Interviewer: The target is a peptidoglycan binding-like domain-containing protein from Glutamicibacter: MADYPGKKDPNIDGSFSWQNKVNLQRYLQNVGYYSNARECDGDWGYWTTLAIQQFLRTKYRWGYPKTRMYAGALDGKFRNMTKKAMGDAAGYLIGITGKPSYMSRLCGAGSCTVAWPNKNVVKQWQQWLNYNHA

The starting design is a minibinder of 82 residues: MSPRLREEAERLRQRLLEAARNGPSRLERRKGAERAFLHFNRRAEAEGFSLSEQDEAVDEVHRQVARELAAEGISVPPALLQ

Here is the predicted structure of the unmutated complex.
């Protein structure tokens, strides 16, 4: 049964839509980072940011010196360290979709040169969400 | 590595292998891997393991899982490598 993502937003345009936000919340809820008691309503406030931080804190850049995608505080504040982690994740965590990477040549020795909300970072997250919809 | 961290790393290894071997779909294999990492990180925070020790343990688990799946002819899903 395909619990997440329940809906696909076909637009990979670098503008992170309300449907993209809901789909990310649903993914994080399905794997355990976003509480089942919370609505996936597209509100990127404290609780959604906290779930993103917890998710990215559990992830490593595979094949490079082991460092976490997010090693900052679990504070629910979507600031520069979280934005950088979203960029690095686009390059090293969110990979195989059967499509060329939007992060091509934007990442090097374990980190990427762009961060959220760079257009390529957002496109890579959008593509990854579409890949995980079923 | 402390005995408690070694125990948690072994549980992570087993859960990642289980997800890769038995997940009925790409999505289910990914969910299983994500839950395995979530469990490991929650235990690590509760036990107070240093991030350096955790990072070394995860690196070893990744090598073990990749080796075991390759020996079985199982394609390693990206979520198990990330």
């Amino acid at each position: 049964m395909a619990d997440y993502p329940g809906k696909k937003d076909p637009n990979i345009d670098g503008s992170f839509s309300w449907q993209n936000k809901v789909n990310l919340q649903r993914y994080l809820q399905n794997v355990g980072y976003y509480s089942n008691a919370r609505e996936c309503d597209g509100d990127w406030g404290y609780w959604t940011t906290l779930a993103i931080q917890q998710f990215l804190r559990t992830k490593y850049r595979w094949g490079y010196p082991k460092t976490r995608m997010y090693a900052g505080a679990l504070d629910g504040k979507f600031r520069n360290m979280t934005k950088k982690a979203m960029g690095d994740a686009a390059g090293y965590l969110i990979g195989i979709t059967g499509k060329p990477s939007y992060m091509s040549r934007l990442c090097g020795a374990g980190s990427c040169t762009v961060a959220w909300p760079n257009k390529n970072v957002v496109k890579q997250w959008q593509q990854w969400l579409n890949y995980n919809h079923a | 590595m402390s005995p408690r961290l070694r125990e948690e790393a072994e549980r992570l290894r087993q859960r990642l292998l289980e997800a890769a071997r038995n997940g009925p779909s790409r999505l289910e294999r990914r969910k299983g891997a994500e839950r395995a990492f979530l469990h490991f990180n929650r235990r690590a925070e509760a036990e107070g393991f240093s991030l350096s020790e955790q990072d070394e343990a995860v690196d070893e688990v990744h090598r073990q899982v990749a080796r075991e799946l390759a020996a079985e002819g199982i394609s390693v899903p990206p979520a198990l490598l990330q």

How does it sit?

Designer: Every structure and outcome here is computed, not measured. Along the binder's second helix, R26 and R30 hydrogen-bond to target Y131 and N132, E34 forms a salt bridge with target K59, and L38 rests on target G32 and Y33. On its third helix, D55 pairs with target R68 and hydrogen-bonds to target Y60, which V58 also touches.

Interviewer: Would Q to N at position 82 help or hurt the interaction?

Designer: Help, by the prediction, so it carries forward. The shorter terminal amide still only grazes target K59, Y60 and W62. Binder H62 gains a hydrogen bond to target Y64, so the benefit may be indirect.

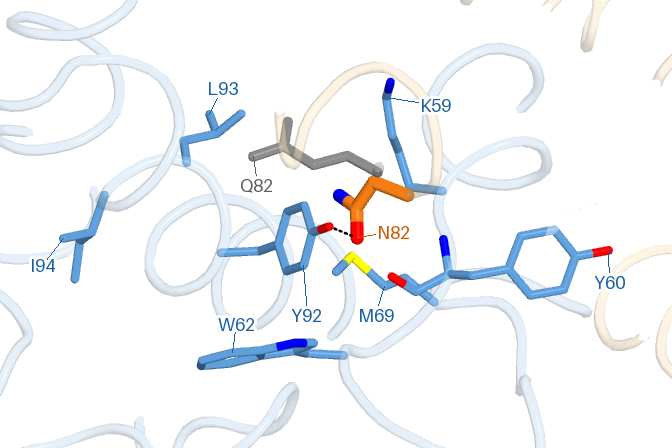
Q to N at 82 near target K59, Y60 and W62, with the old side chain gray, the new orange and target residues blue. Each close-up shows one of several predicted models, with close polar atoms joined by dashes; a bond that most other predictions lack is treated as absent in the text.

Interviewer: What are Q to E at 54 and D to E at 55 likely to do to binding?

Designer: They are predicted to diminish it, and no reliable pose emerges. Both third-helix residues engage target R68 before the edits. Glutamate keeps aspartate's charge but may reach too far, though either edit could be responsible.

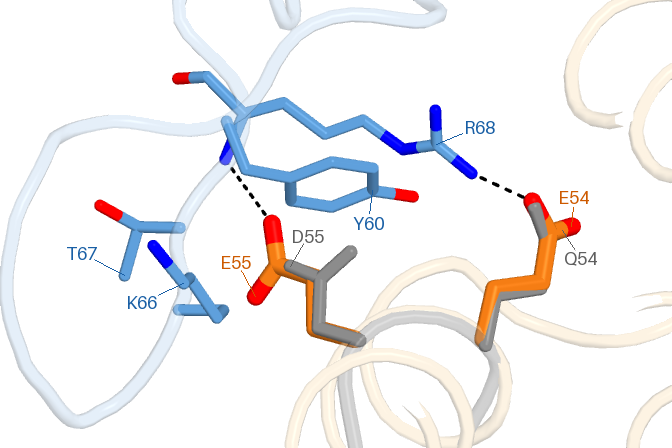
Q to E at 54 and D to E at 55, near target Y60 and R68.

Interviewer: How do R to F at 63 and N to H at 82 affect recognition of the target?

Designer: Predicted recognition suffers. Binder R63 lies against target Y64, whereas phenylalanine finds no lasting partner, and histidine at 82 only brushes target Y60. Binder D59 and H62 also lose Y64, suggesting this edge loosens.

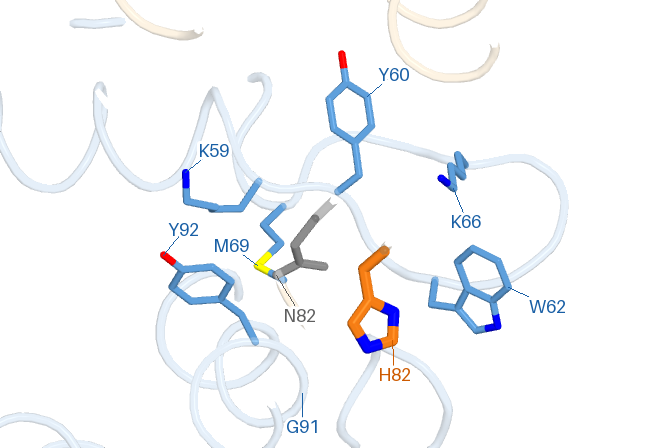
N to H at 82, near target K59, Y60 and W62.

Interviewer: Is the variant with N to H at 41 and A to P at 79 worth synthesizing, going by predicted affinity?

Designer: No, it is predicted to bind worse. The second-helix histidine keeps the hydrogen bond to target R68 and adds T58 and Y60. Proline in the binder's tail trades target I96 for W62 and Y92. These contacts don't explain the decline.

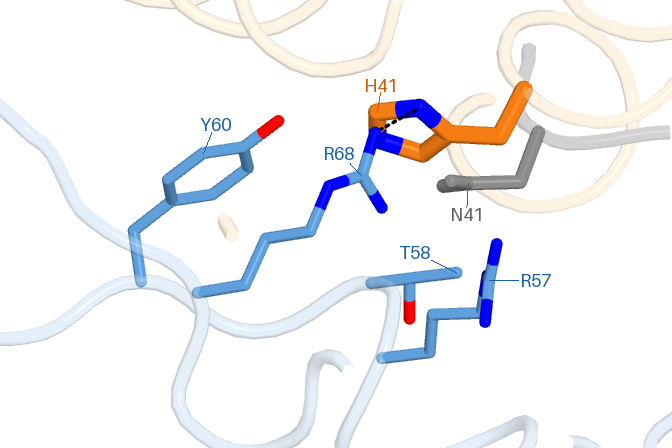
N to H at 41, near target T58, Y60 and R68.

Interviewer: Would R to G at 35, L to P at 38 and L to F at 51 help or hurt?

Designer: Hurt badly, in the prediction, leaving the placement uncertain. The original side chains meet target N30 and V31, G32 and Y33, and R68, respectively. Glycine and proline both destabilize helices, so the second helix may be compromised.

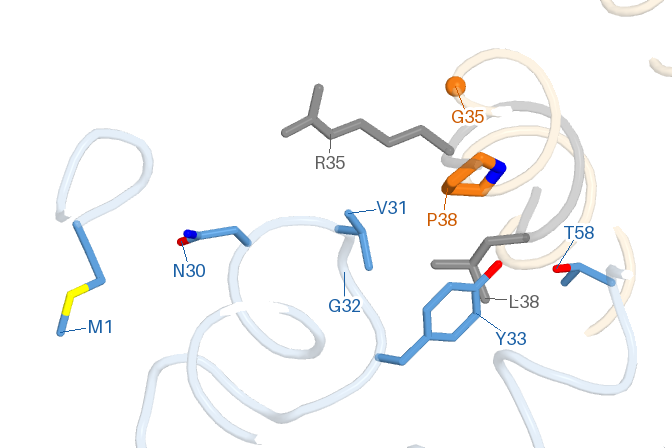
R to G at 35 and L to P at 38, near target N30, V31, G32 and Y33.

Interviewer: What are L to H at 51 and P to K at 78 likely to do?

Designer: They are expected to weaken binding. Leucine, on the third helix, leans against target R68, while histidine scarcely reaches it. The tail lysine finds target W62, but binder N41 loses its hydrogen bond to R68. A looser hold on that arginine may be the cost.

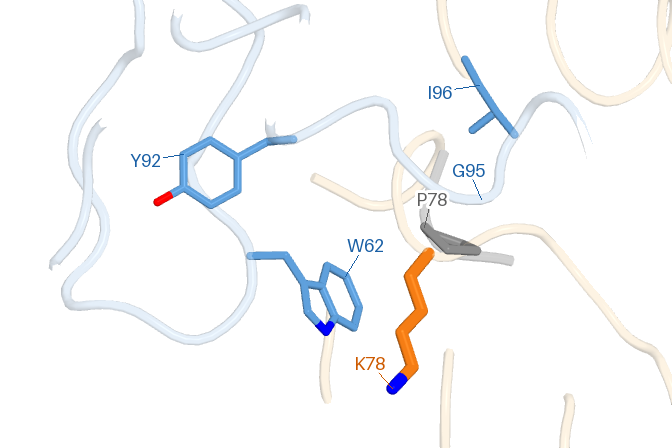
P to K at 78, near target W62 and Y92.

Interviewer: How does recognition respond to R to Y at 26, E to W at 34 and D to N at 55?

Designer: It is predicted to suffer greatly, with no dependable pose. The edits remove an arginine bonded to target Y131 and the acids paired with target K59 and R68. Losing both salt bridges is a plausible cause.

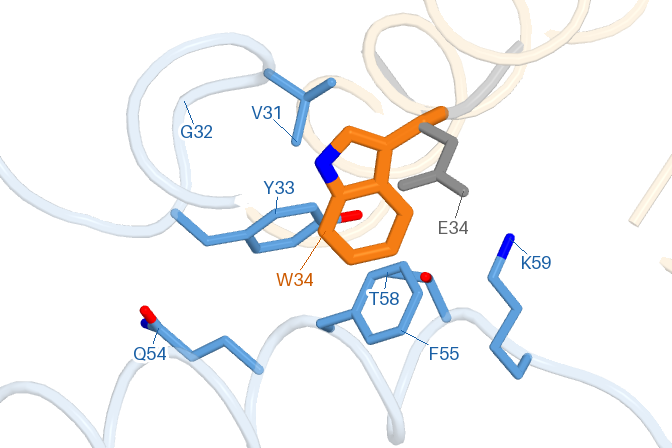
E to W at 34 near target V31, F55 and K59, with the two designs superimposed.

Interviewer: Is K to L at 31 worth making?

Designer: Yes, it is predicted to bind better, and becomes the best design so far. Lysine lies against target N30 and V31, while leucine just skims V31. Binder N41 shifts from target R68 to T58, and binder H62 from target Y64 to K66. Leucine favors helices and removes a charge, but the contacts give no clear explanation.

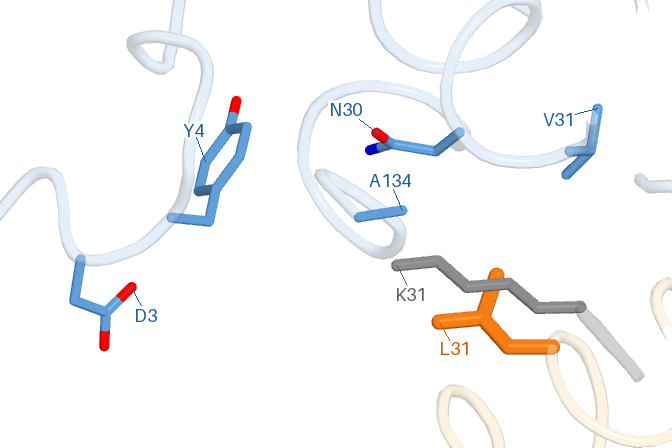
K to L at 31, near target N30 and V31.

Interviewer: Would R to Y at 26 with L to A at 38 help or hurt?

Designer: Help, as modelled, and both stay. Tyrosine gives up arginine's contact with target Y131. Alanine keeps target Y33, adds G32 and makes a backbone hydrogen bond to Y33. A small side chain may let the helix settle closer, though neither edit is isolated.

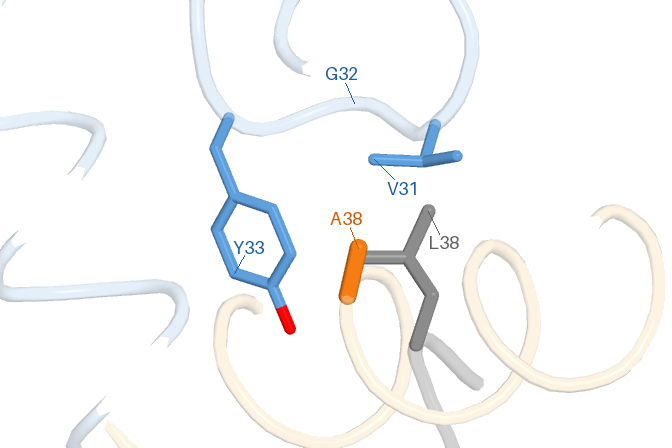
L to A at 38, near target V31, G32 and Y33.

Interviewer: What are R to E at 30 and D to E at 55 likely to do?

Designer: Predicted binding drops sharply, and the pose becomes uncertain. Binder R30 sits near the similarly charged target K59, so an acid looks attractive. But glutamate again replaces D55, suggesting that its fit against target Y60 and R68 depends on length as well as charge.

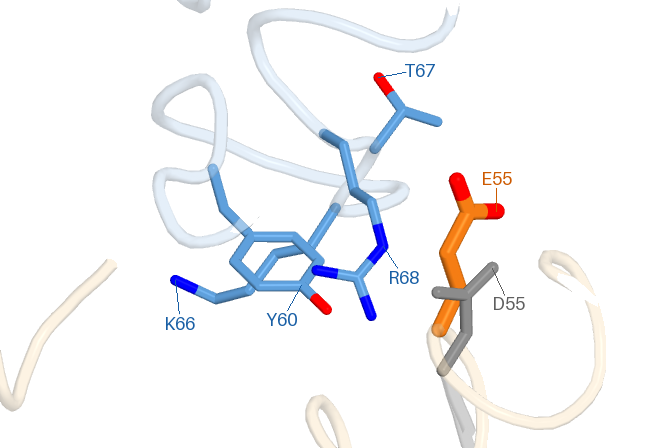
D to E at 55, near target Y60, K66 and R68.

Interviewer: What does A to E at 79 do to recognition?

Designer: Computed recognition suffers. Alanine in the tail lightly touches target Y92 and L93, whereas glutamate rests on target W62. An acid may be poorly compensated among these largely nonpolar neighbors.

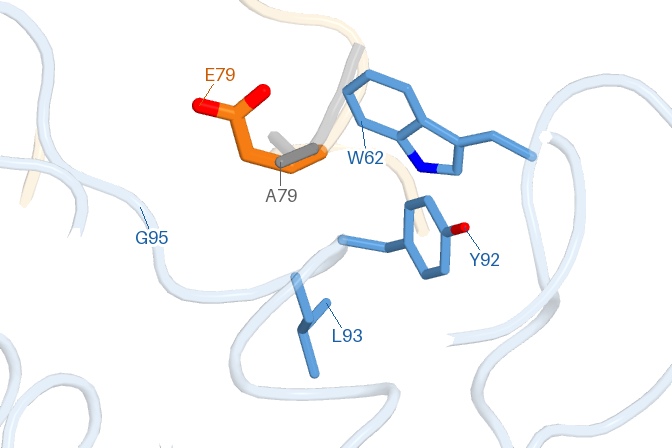
A to E at 79, near target W62, Y92 and L93.

Interviewer: Is N to H at 41 with R to F at 42 worth synthesizing?

Designer: Yes, it is predicted to bind more tightly, making this the best design so far. Histidine keeps target T58 and adds Y33 and Q54. Phenylalanine trades arginine's bond to the target's G32 backbone for contact with the same Y33 and Q54. The rings seem to cover one patch together. H41 also appears in an earlier, less favored variant, so context may matter.

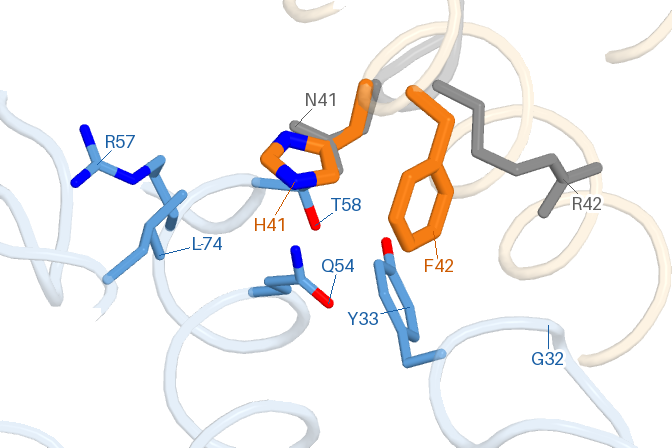
N to H at 41 and R to F at 42, near target Y33, Q54 and T58.

Interviewer: Would Q to E at 54 with A to E at 79 help or hurt?

Designer: Neither, really, in the prediction, so neither is kept. Binder E54 turns a faint contact with target R68 into a salt bridge, while E79 only grazes target Y92 and L93. Since E79 alone is unfavorable earlier, the effects may cancel.

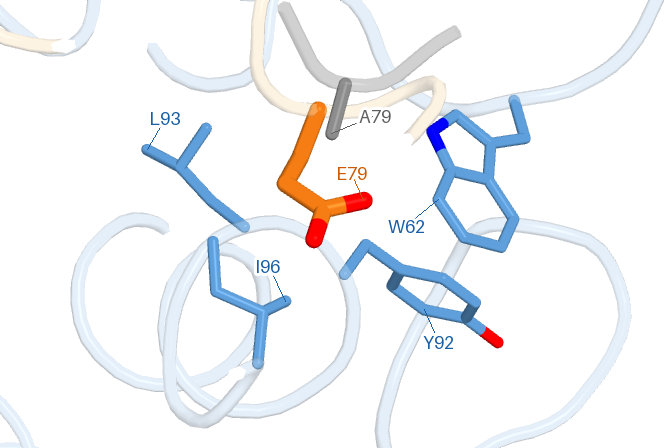
A to E at 79, near target Y92, L93 and I96.

Interviewer: What are E to A at 34, F to E at 42 and A to Q at 79 likely to do?

Designer: They are expected to reduce binding greatly. Alanine keeps target V31 but cannot pair with K59, and glutamate at 42 abandons target Y33 and Q54. Glutamine reaches target L93, which apparently cannot offset those losses.

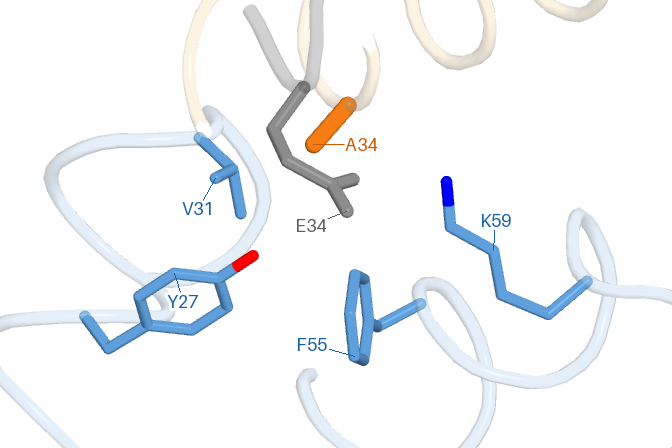
E to A at 34, near target V31, F55 and K59.

Interviewer: How do F to V at 37 and L to S at 51 affect recognition?

Designer: It falls steeply in the prediction. Valine rests on target T58, which phenylalanine only brushes, and serine exchanges leucine's contact with target R68 for a hydrogen bond to R57. Binder A38, H41 and F42 all lose contacts, so the larger side chains may support that patch.

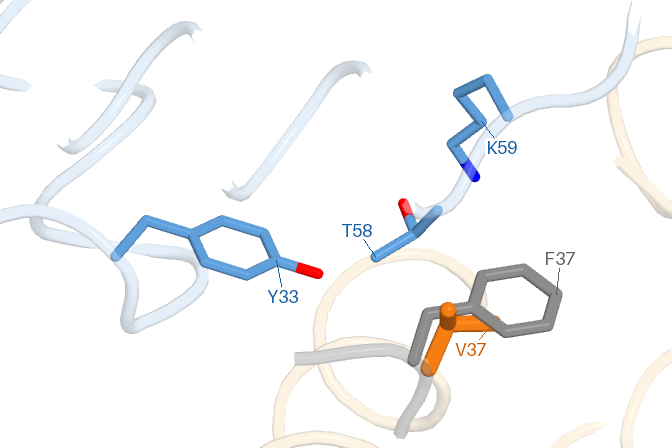
F to V at 37, near target Y33, T58 and K59.

Interviewer: Is E to R at 34 with F to L at 37 worth making?

Designer: No, it is predicted to bind far worse. The binder shifts, and neither new residue holds a steady contact. Arginine replaces the partner of target K59 with a like charge, so repulsion may contribute.

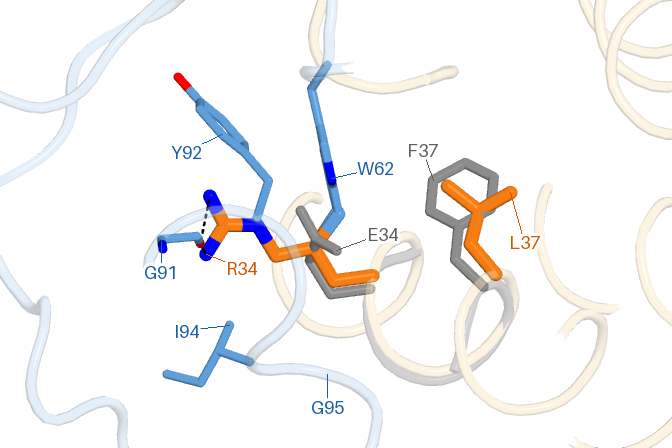
E to R at 34 and F to L at 37 in superimposed designs, with target W62, Y92 and I94.

Interviewer: Would Y to W at 26, Q to D at 54 and D to L at 55 help or hurt?

Designer: Hurt, as computed. Tryptophan has less contact with target I96 than tyrosine does. Aspartate at 54 bridges to target R57 and R68, but leucine, though touching target Y60, K66 and R68, cannot supply D55's hydrogen bond or salt bridge. An acid next door seems no substitute.

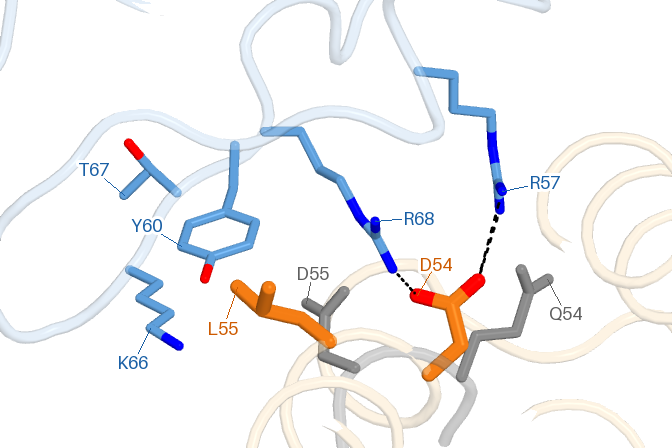
Q to D at 54 and D to L at 55, near target R57, Y60 and R68.

Interviewer: What are L to K at 27, Q to E at 54 and V to Y at 58 likely to do?

Designer: They are predicted to enhance binding, and all are kept. Lysine moves from leucine's partner, target N132, to Y131, bonding to its backbone. Glutamate pairs with target R68, this time with D55 intact, and tyrosine keeps valine's contact with target Y60. The new polar links may help, but no single edit can take the credit.

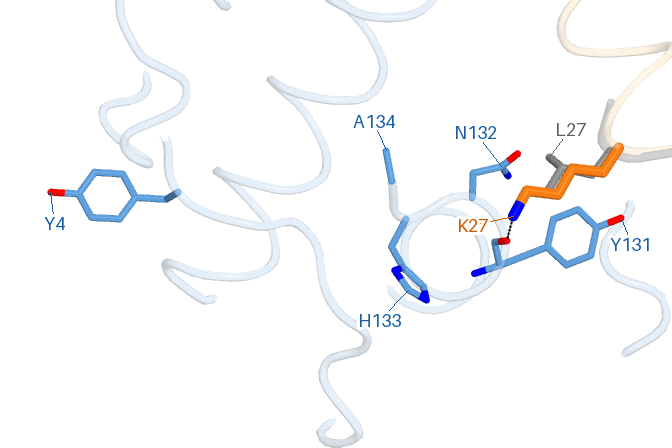
L to K at 27, near target Y131 and N132.

Interviewer: Which design is best overall?

Designer: That last variant, with a confident modelled interface and far better predicted binding than the start: MSPRLREEAERLRQRLLEAARNGPSYKERRLGAERAFAHFHFRAEAEGFSLSEEDEAYDEVHRQVARELAAEGISVPPALLN

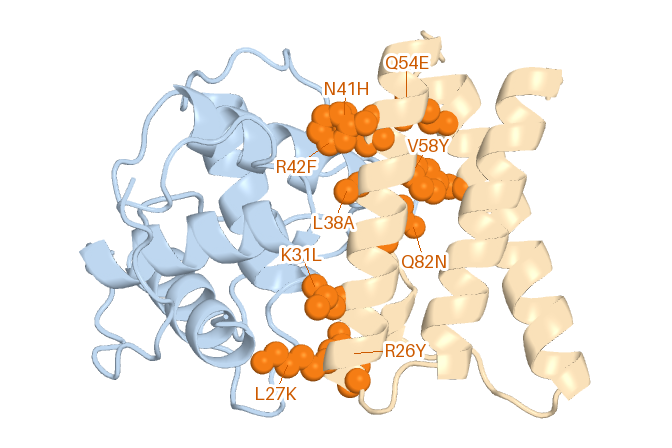
The final complex, with the target pale blue, the binder pale orange and side chains that differ from the start as orange spheres.

Interviewer: So what does this target want from a binder?

Designer: The predictions favor acids facing its basic residues: binder E34 for target K59, and binder D55, joined by E54, for target R68. They favor a small residue at binder 38 against target Y33, beside rings at 41 and 42 covering target Y33, Q54 and T58. Binder L51 rests on target R68, Y58 on target Y60, and K27 reaches target Y131. Uncharged L31 and the short amide N82 each improve the prediction alone.

The predictions discourage replacing E34 or D55, even with glutamate at 55, replacing F37 or L51, and putting glycine or proline in the second helix. Those warnings all come from combined edits, so each position's share remains uncertain.